The target is a winged helix-turn-helix transcriptional regulator from Archaea.

Target sequence: MDWQIVAWVKRGKRRKSVLEYISKSSGPVSTNEMKKSLKIAISQASATLKELRQKGLVECLNPNDKIGKLYRIKEKGKNLSKWMN

Starting binder sequence: SIEESIRRLMEGYSEELYRVFLDGYRAALARLAARGEPLNDVSKIASSVLNALEAYADRVAAEGDGGPERAPALWDSFEVLFGRFSKILEAQ

Structure prediction before any mutation:
């Protein structure tokens, strides 16, 4: 477990909320779903997902699409989410 | 010992922060011992210490003298500290 990254996620409420949401989802999620569920702007969801992707916690299933991006938790993100609380 | 490593790791930080870190470590060991669990459980020890530091940062942020501005600097310290501390735990 990379505890430096655990601290980095806990530091940011949006990072924690987005990671927890996607970790609990049964399938891939969209930024529109996050906007509705977490009450955040699309740009905020997208920026947060980019940060989580760069840390290897989530993946984008269709990175070359201009619209309709779908995200899924990676194993590293799932394991890390167990320690958010 | 791990406590000697914590003391060296925390050199240059406030005595209060050092005490929070050490108390989180000792609390983790006490809980593991009470449950009959391995005292070298890196994840439970690291989680306990990080939770204690998070609670301390929350208390600092709630203070009325500039706490919200000081909390980000504490989190910068926590990220560095945990990069080193987790390696110390794993080496045991």
């Amino acid at each position: 477990m990379d505890w430096q990254i655990v601290a980095w996620v806990k530091r940011g409420k949006r990072r924690k909320s987005v990671l927890e949401y996607i970790s609990k989802s049964s399938g891939p999620v969209s930024t529109n779903e996050m906007k509705k569920s977490l009450k955040i702007a699309i740009s905020q969801a997208s920026a947060t997902l980019k940060e989580l992707r760069q840390k290897g916690l989530v993946e984008c299933l269709n990175p070359n699409d201009k619209i309709g991006k779908l995200y899924r938790i990676k194993e590293k993100g799932k394991n890390l989410s167990k320690w958010m609380n | 010992s791990i406590e000697e490593s914590i003391r060296r790791l925390m050199e240059g930080y406030s005595e209060e922060l050092y005490r929070v870190f050490l108390d989180g470590y000792r609390a983790a060991l006490a809980r593991l011992a009470a449950r009959g669990e391995p005292l070298n459980d890196v994840s439970k020890i690291a989680s306990s210490v990080l939770n204690a530091l998070e609670a301390y940062a929350d208390r600092v942020a709630a203070e009325g003298d500039g706490g919200p501005e000081r909390a980000p600097a504490l989190w910068d310290s926590f990220e560095v500290l945990f990069g080193r501390f987790s390696k110390i735990l794993e080496a045991q």

All structures and changes in binding described here are computed predictions, not measurements.

The first step is P72D, in helix 4 of the binder, where Pro72 makes a backbone hydrogen bond to the target's Arg11. The modelled interface improves over that of the starting design. Asp72 keeps the hydrogen bond and adds a salt bridge to the same arginine, and this pairing of opposite charges is the likely source of the gain. Elsewhere, the binder's Glu54 gains packing against target Lys10 and a salt bridge with target Lys16, while its Glu79 loses contact with target Ala7. P72D is carried forward, and this variant becomes the reference, the best design so far, on which each new mutation is made and against which it is judged.

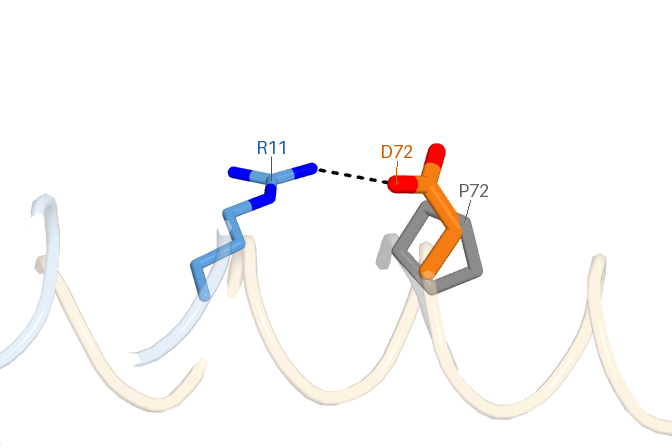
P72D beside the target's Arg11, with the old side chain in gray, the new one in orange and the target residue in blue. Dashes in these pictures mark polar contacts in a single prediction; the description keeps to bonds found in a majority of the models.

The next step, S47D, falls in binder helix 3, at a serine that lies against the target's Trp3 and Trp83. The mutation is expected to reduce affinity sharply. The binder can no longer be placed reliably on the target, so there are no new contacts to read. A plausible cause is that aspartate brings both extra bulk and a charge between the tryptophans, where a carboxylate would give up water with no positive partner in return. Ser47 stays.

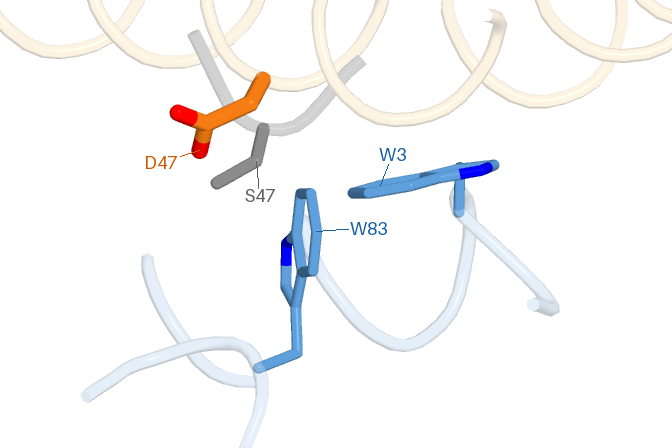
S47D, shown with Trp3 and Trp83 of the target.

One turn earlier in the same helix, S43M replaces a serine whose only contact is the target's Trp83. The modelled interaction is about as strong as in the reference. Met43 reaches further, touching target Met1 and Trp3 as well as Trp83, but the wider reach brings no clear benefit. The cost of ordering a long, flexible side chain may cancel what the added packing offers. The mutation is not kept.

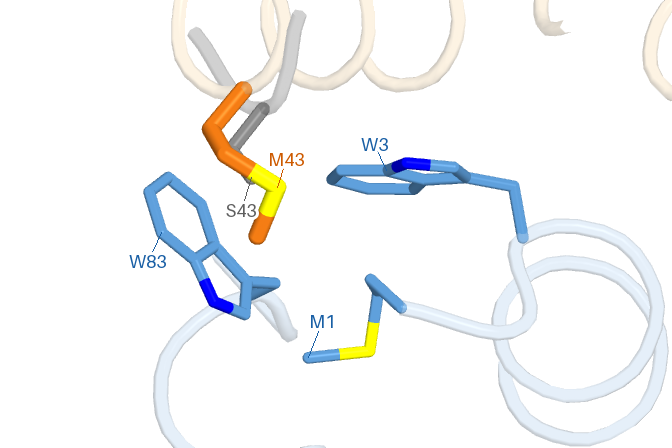
S43M with the target's Met1, Trp3 and Trp83.

Back in helix 4, W75Q changes a binder tryptophan that rests on Ala7, Lys10 and Arg11 of the target. The modelled interface deteriorates severely, and no dependable bound structure emerges. An indole ring offers a broad, flat surface that can cover an alanine methyl group and the hydrocarbon stems of lysine and arginine together. Glutamine is smaller and more polar, and probably cannot replace that cover. The reference keeps Trp75.

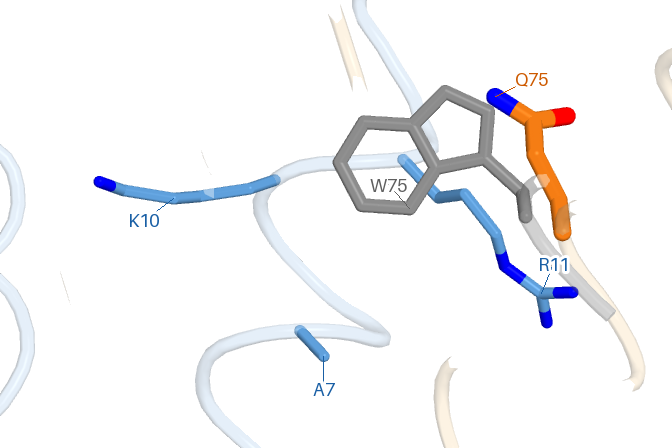
W75Q and the target residues Ala7, Lys10 and Arg11.

L50F alters the leucine in binder helix 3 that sits against the target's Val6, Ala7 and Lys10. Here the modelled interaction gets much weaker, and the mutation is dropped. The predicted complex is too uncertain to show where the ring goes. Since phenylalanine is also hydrophobic, shape is the likelier problem: a rigid aromatic ring may not fit where the shorter, branched leucine meets the target helix.

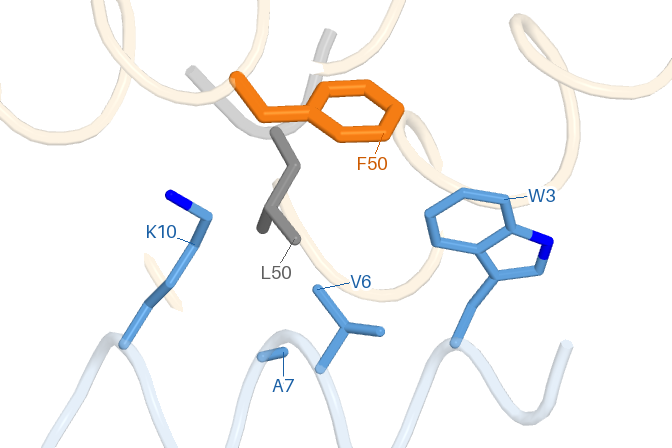
L50F among the target's Trp3, Val6, Ala7 and Lys10.

With W75M, methionine takes the place of the binder tryptophan that spans target Ala7, Lys10 and Arg11. A large reduction in affinity is expected, and the binding arrangement cannot be predicted with confidence. Methionine is nonpolar where glutamine is polar, yet both fare badly. This suggests that hydrophobic character alone is not enough and that the size and flatness of the ring matter. The reference is unchanged.

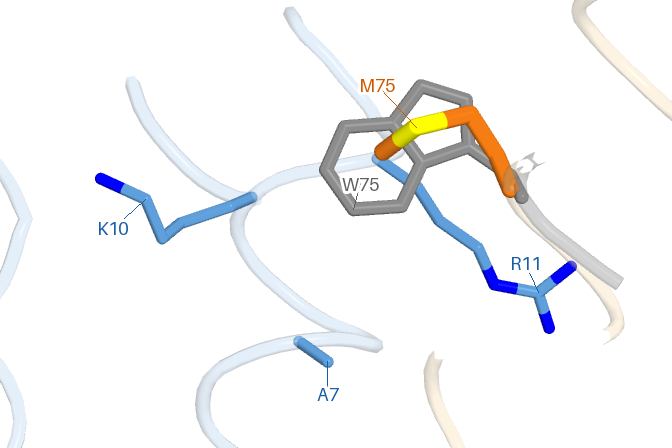
W75M, drawn with Ala7, Lys10 and Arg11 of the target.

The following step, W75K, puts lysine at that same binder position, again replacing the ring that contacts the target's Ala7, Lys10 and Arg11. The modelled interaction becomes far weaker, leaving no trustworthy contacts to inspect. Loss of the ring may be sufficient to explain this, although a positive charge facing the target's lysine and arginine could add repulsion. Trp75 is retained.

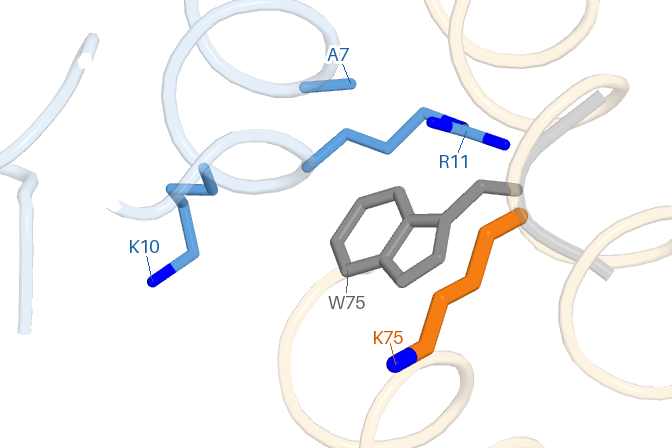
W75K alongside target Ala7, Lys10 and Arg11.

S47I returns to the binder serine next to the target's Trp3 and Trp83, this time with a branched, nonpolar residue. The modelled interface deteriorates, though less than it does with aspartate. Ile47 touches the same tryptophans as the serine, so the contacts alone do not explain the loss. One reading is that the helices approach closely here and leave little room for a larger side chain, even a hydrophobic one. The serine remains in the reference.

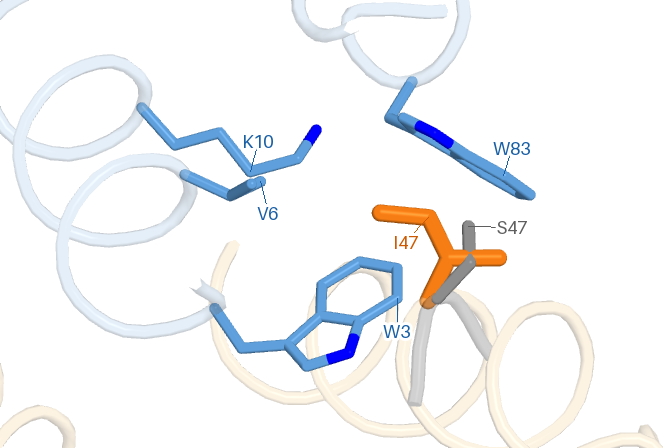
S47I with Trp3, Val6, Lys10 and Trp83 of the target.

In L50Y, tyrosine replaces the binder leucine that meets target Val6, Ala7 and Lys10. This is expected to reduce affinity greatly, and the prediction settles on no reliable complex. The result echoes that of phenylalanine and supports the idea that an aromatic ring is a poor fit at this site. Tyrosine also carries a hydroxyl, which would need a hydrogen-bond partner if buried. Leu50 stays.

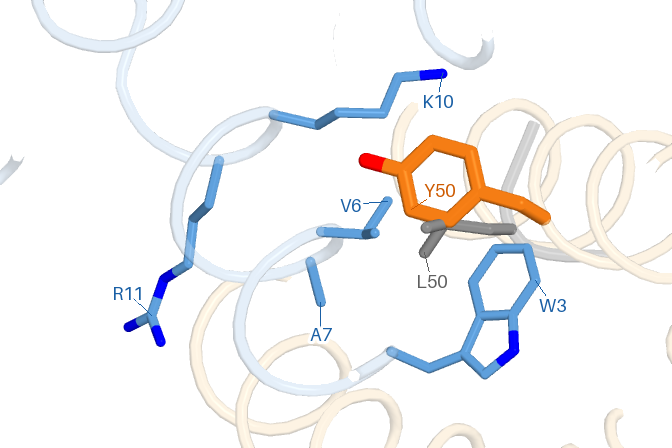
L50Y and the target's Trp3, Val6, Ala7, Lys10 and Arg11.

S43V places a short, branched side chain at the binder serine that touches target Trp83. The modelled interface is essentially no better and no worse. Val43 contacts the target's Trp3 in addition to Trp83, but as with methionine, extra nonpolar contact at this position seems to count for little. The position does appear more tolerant of bulk than binder position 47. The mutation is not carried forward.

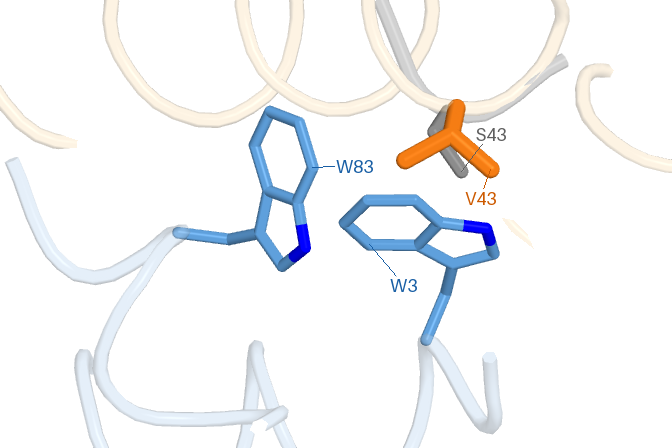
S43V next to target Trp3 and Trp83.

D76M exchanges an aspartate in binder helix 4, which forms a salt bridge with the target's Arg11, for an uncharged residue. Predicted affinity stays about level. Met76 only grazes the arginine, and the binder's Asp72 loses its backbone hydrogen bond to it. The binder's Glu54 also gives up its packing on target Lys10 and its salt bridge with target Lys16, while Glu79 regains contact with target Ala7. The lost charge may matter little because binder Asp72 and Glu79 still pair with Arg11. With no gain to keep, the reference retains Asp76.

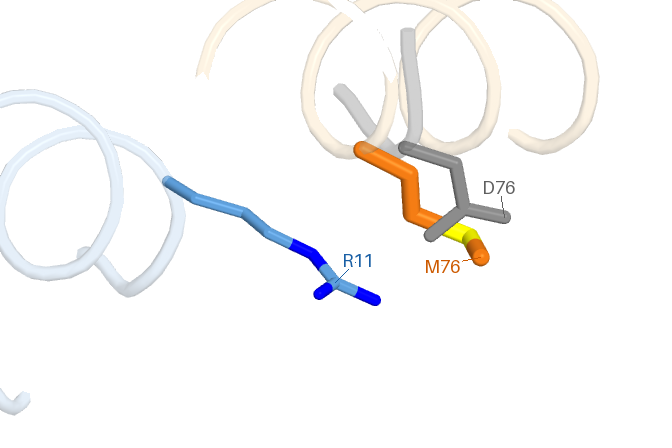
D76M, shown with the target's Arg11.

S47A removes the hydroxyl from the binder serine lying against target Trp3 and Trp83. The strength of the modelled interaction hardly changes, and Ala47 touches both tryptophans just as serine does. Taken with the aspartate and isoleucine results, this implies that small size is what the position needs and that the hydroxyl contributes little. Alanine looks like an acceptable alternative, but the reference continues with Ser47.

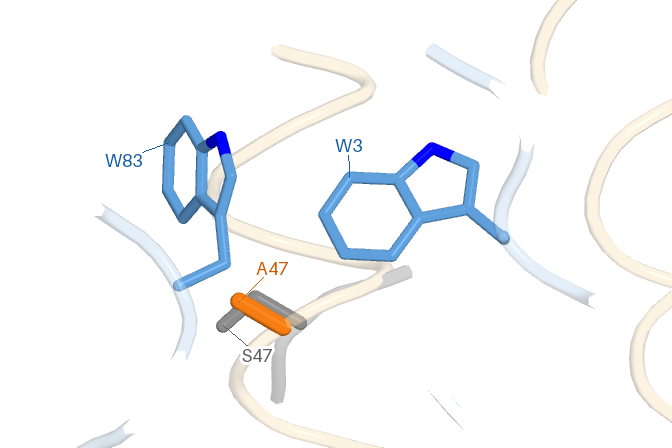
S47A beside Trp3 and Trp83 of the target.

W75D introduces an acid in place of the binder tryptophan covering the target's Ala7, Lys10 and Arg11. The modelled interface deteriorates drastically, and the binder's placement becomes uncertain. A negative charge might seem suited to the neighbouring lysine and arginine, but the short aspartate presumably leaves most of the ring's footprint empty. Polar, nonpolar, positive and negative replacements all lose heavily, which points to the missing indole as the common cause. The mutation is discarded.

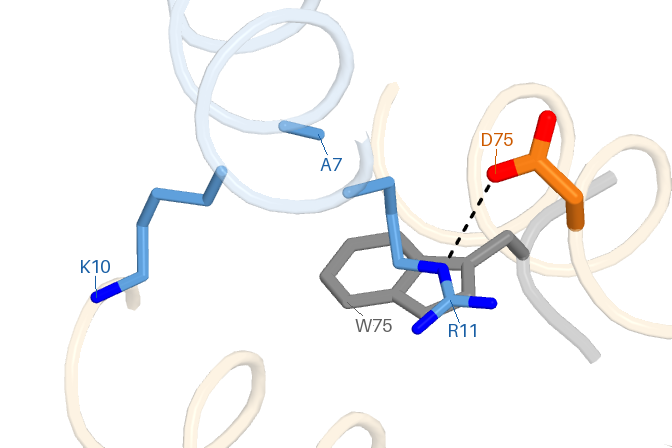
W75D with the target residues Ala7, Lys10 and Arg11.

L50W puts tryptophan where the binder's leucine contacts target Val6, Ala7 and Lys10. The modelled interaction is much weaker than in the reference, and no credible bound arrangement is found. If phenylalanine and tyrosine already crowd this site, the larger indole would probably do so too, perhaps holding helix 3 away from the target. The leucine is kept.

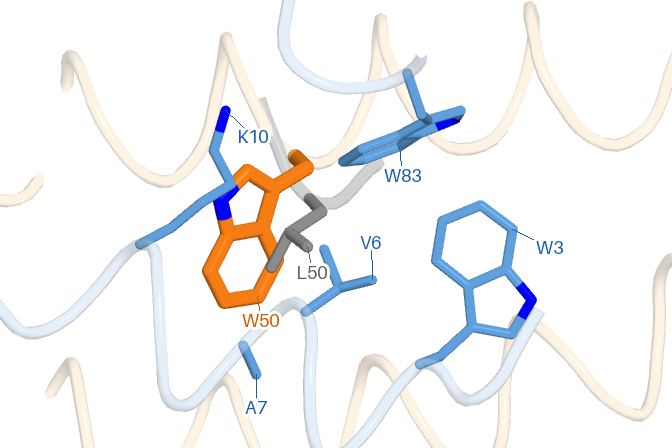
L50W among target Trp3, Val6, Ala7, Lys10 and Trp83.

The next step, L50P, substitutes proline for the same helix 3 leucine, the binder's contact with Val6, Ala7 and Lys10 of the target. Affinity is expected to fall steeply, and again the complex is too doubtful to interpret. Excess bulk is unlikely to be the cause here. Proline lacks the amide hydrogen needed within a helix and has less reach than leucine, so it may both distort the backbone and leave a gap. Like the aromatic residues, it probably fails to reproduce leucine's fit, and the reference stands.

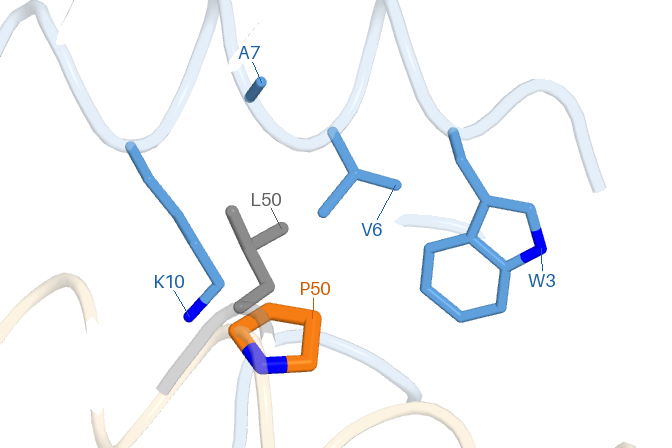
L50P, drawn with the target's Trp3, Val6, Ala7 and Lys10.

S43N brings an amide side chain to the binder serine that rests against target Trp83. The modelled interface improves markedly. Asn43 lies against both Trp3 and Trp83 of the target and forms a hydrogen bond to Trp3. Methionine and valine reach both tryptophans without a benefit, so the hydrogen bond is the most likely reason for the difference. Other contacts shift as well: binder Leu50 trades target Val6 for Trp3, binder Glu79 regains target Ala7, and binder Glu54 loses its packing on target Lys10 and its salt bridge with Lys16. S43N joins P72D in the new reference.

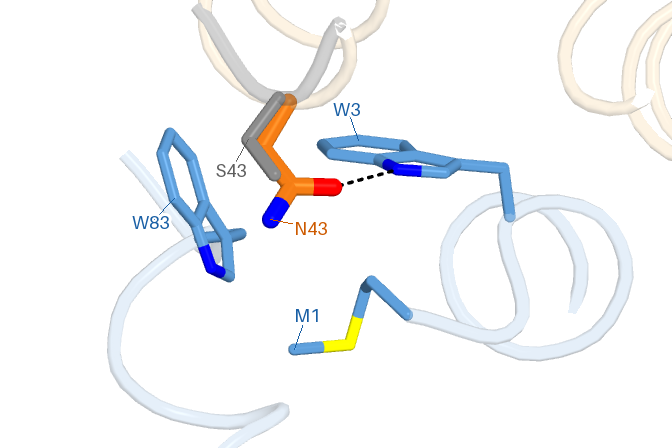
S43N with Met1, Trp3 and Trp83 of the target.

F82M changes a phenylalanine in binder helix 4 that contacts the target's Trp3. The mutation is expected to enhance affinity. Met82 holds on to Trp3 and also reaches target Ala7, while the binder's Leu50 recovers its contact with target Val6. The flexible methionine probably follows this surface more closely than a rigid ring can, and may let the neighbouring side chains settle. F82M is carried forward.

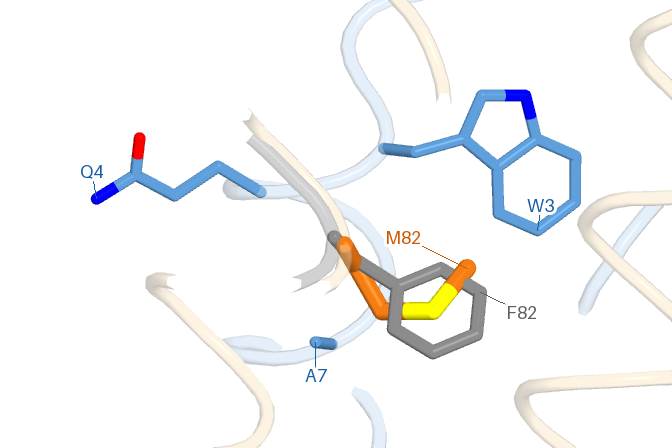
F82M alongside the target's Trp3, Gln4 and Ala7.

The best design overall is S43N/P72D/F82M. Its interface is predicted with confidence, and its modelled interaction is far stronger than that of the starting binder.

Final binder sequence: SIEESIRRLMEGYSEELYRVFLDGYRAALARLAARGEPLNDVNKIASSVLNALEAYADRVAAEGDGGPERADALWDSFEVLMGRFSKILEAQ

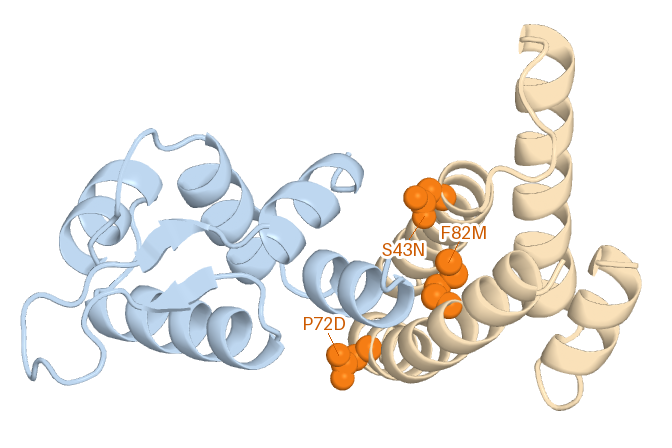
The whole final complex, with the target in pale blue, the binder in pale orange and the side chains changed by S43N/P72D/F82M as orange spheres.

The predictions favor a binder that lays helices 3 and 4 over the target's helical stretch from Trp3 to Arg11 and the nearby Trp83. At the centre, they favor Leu50 and Trp75 on the binder, a branched aliphatic side chain and a broad aromatic ring that both cover target Ala7 and Lys10. Around the target's tryptophans, they prefer a hydrogen-bonding asparagine at binder position 43, a small serine or alanine at 47, and methionine over phenylalanine at 82. The binder's Lys44, Ala46 and Ser86 also touch these tryptophans, but alternatives there are untested.

At the basic end of the site, the favored design offers acidic partners: binder Glu54 for target Lys10, and binder Asp72, Asp76 and Glu79 for target Arg11. Aspartate is preferred to proline at 72, whereas Asp76 can give way to methionine at little predicted cost. The predictions argue against aromatic residues or proline at binder position 50, bulk or negative charge at 47, and giving up the ring at 75. They also show no clear reward for simply adding hydrophobic contact at 43.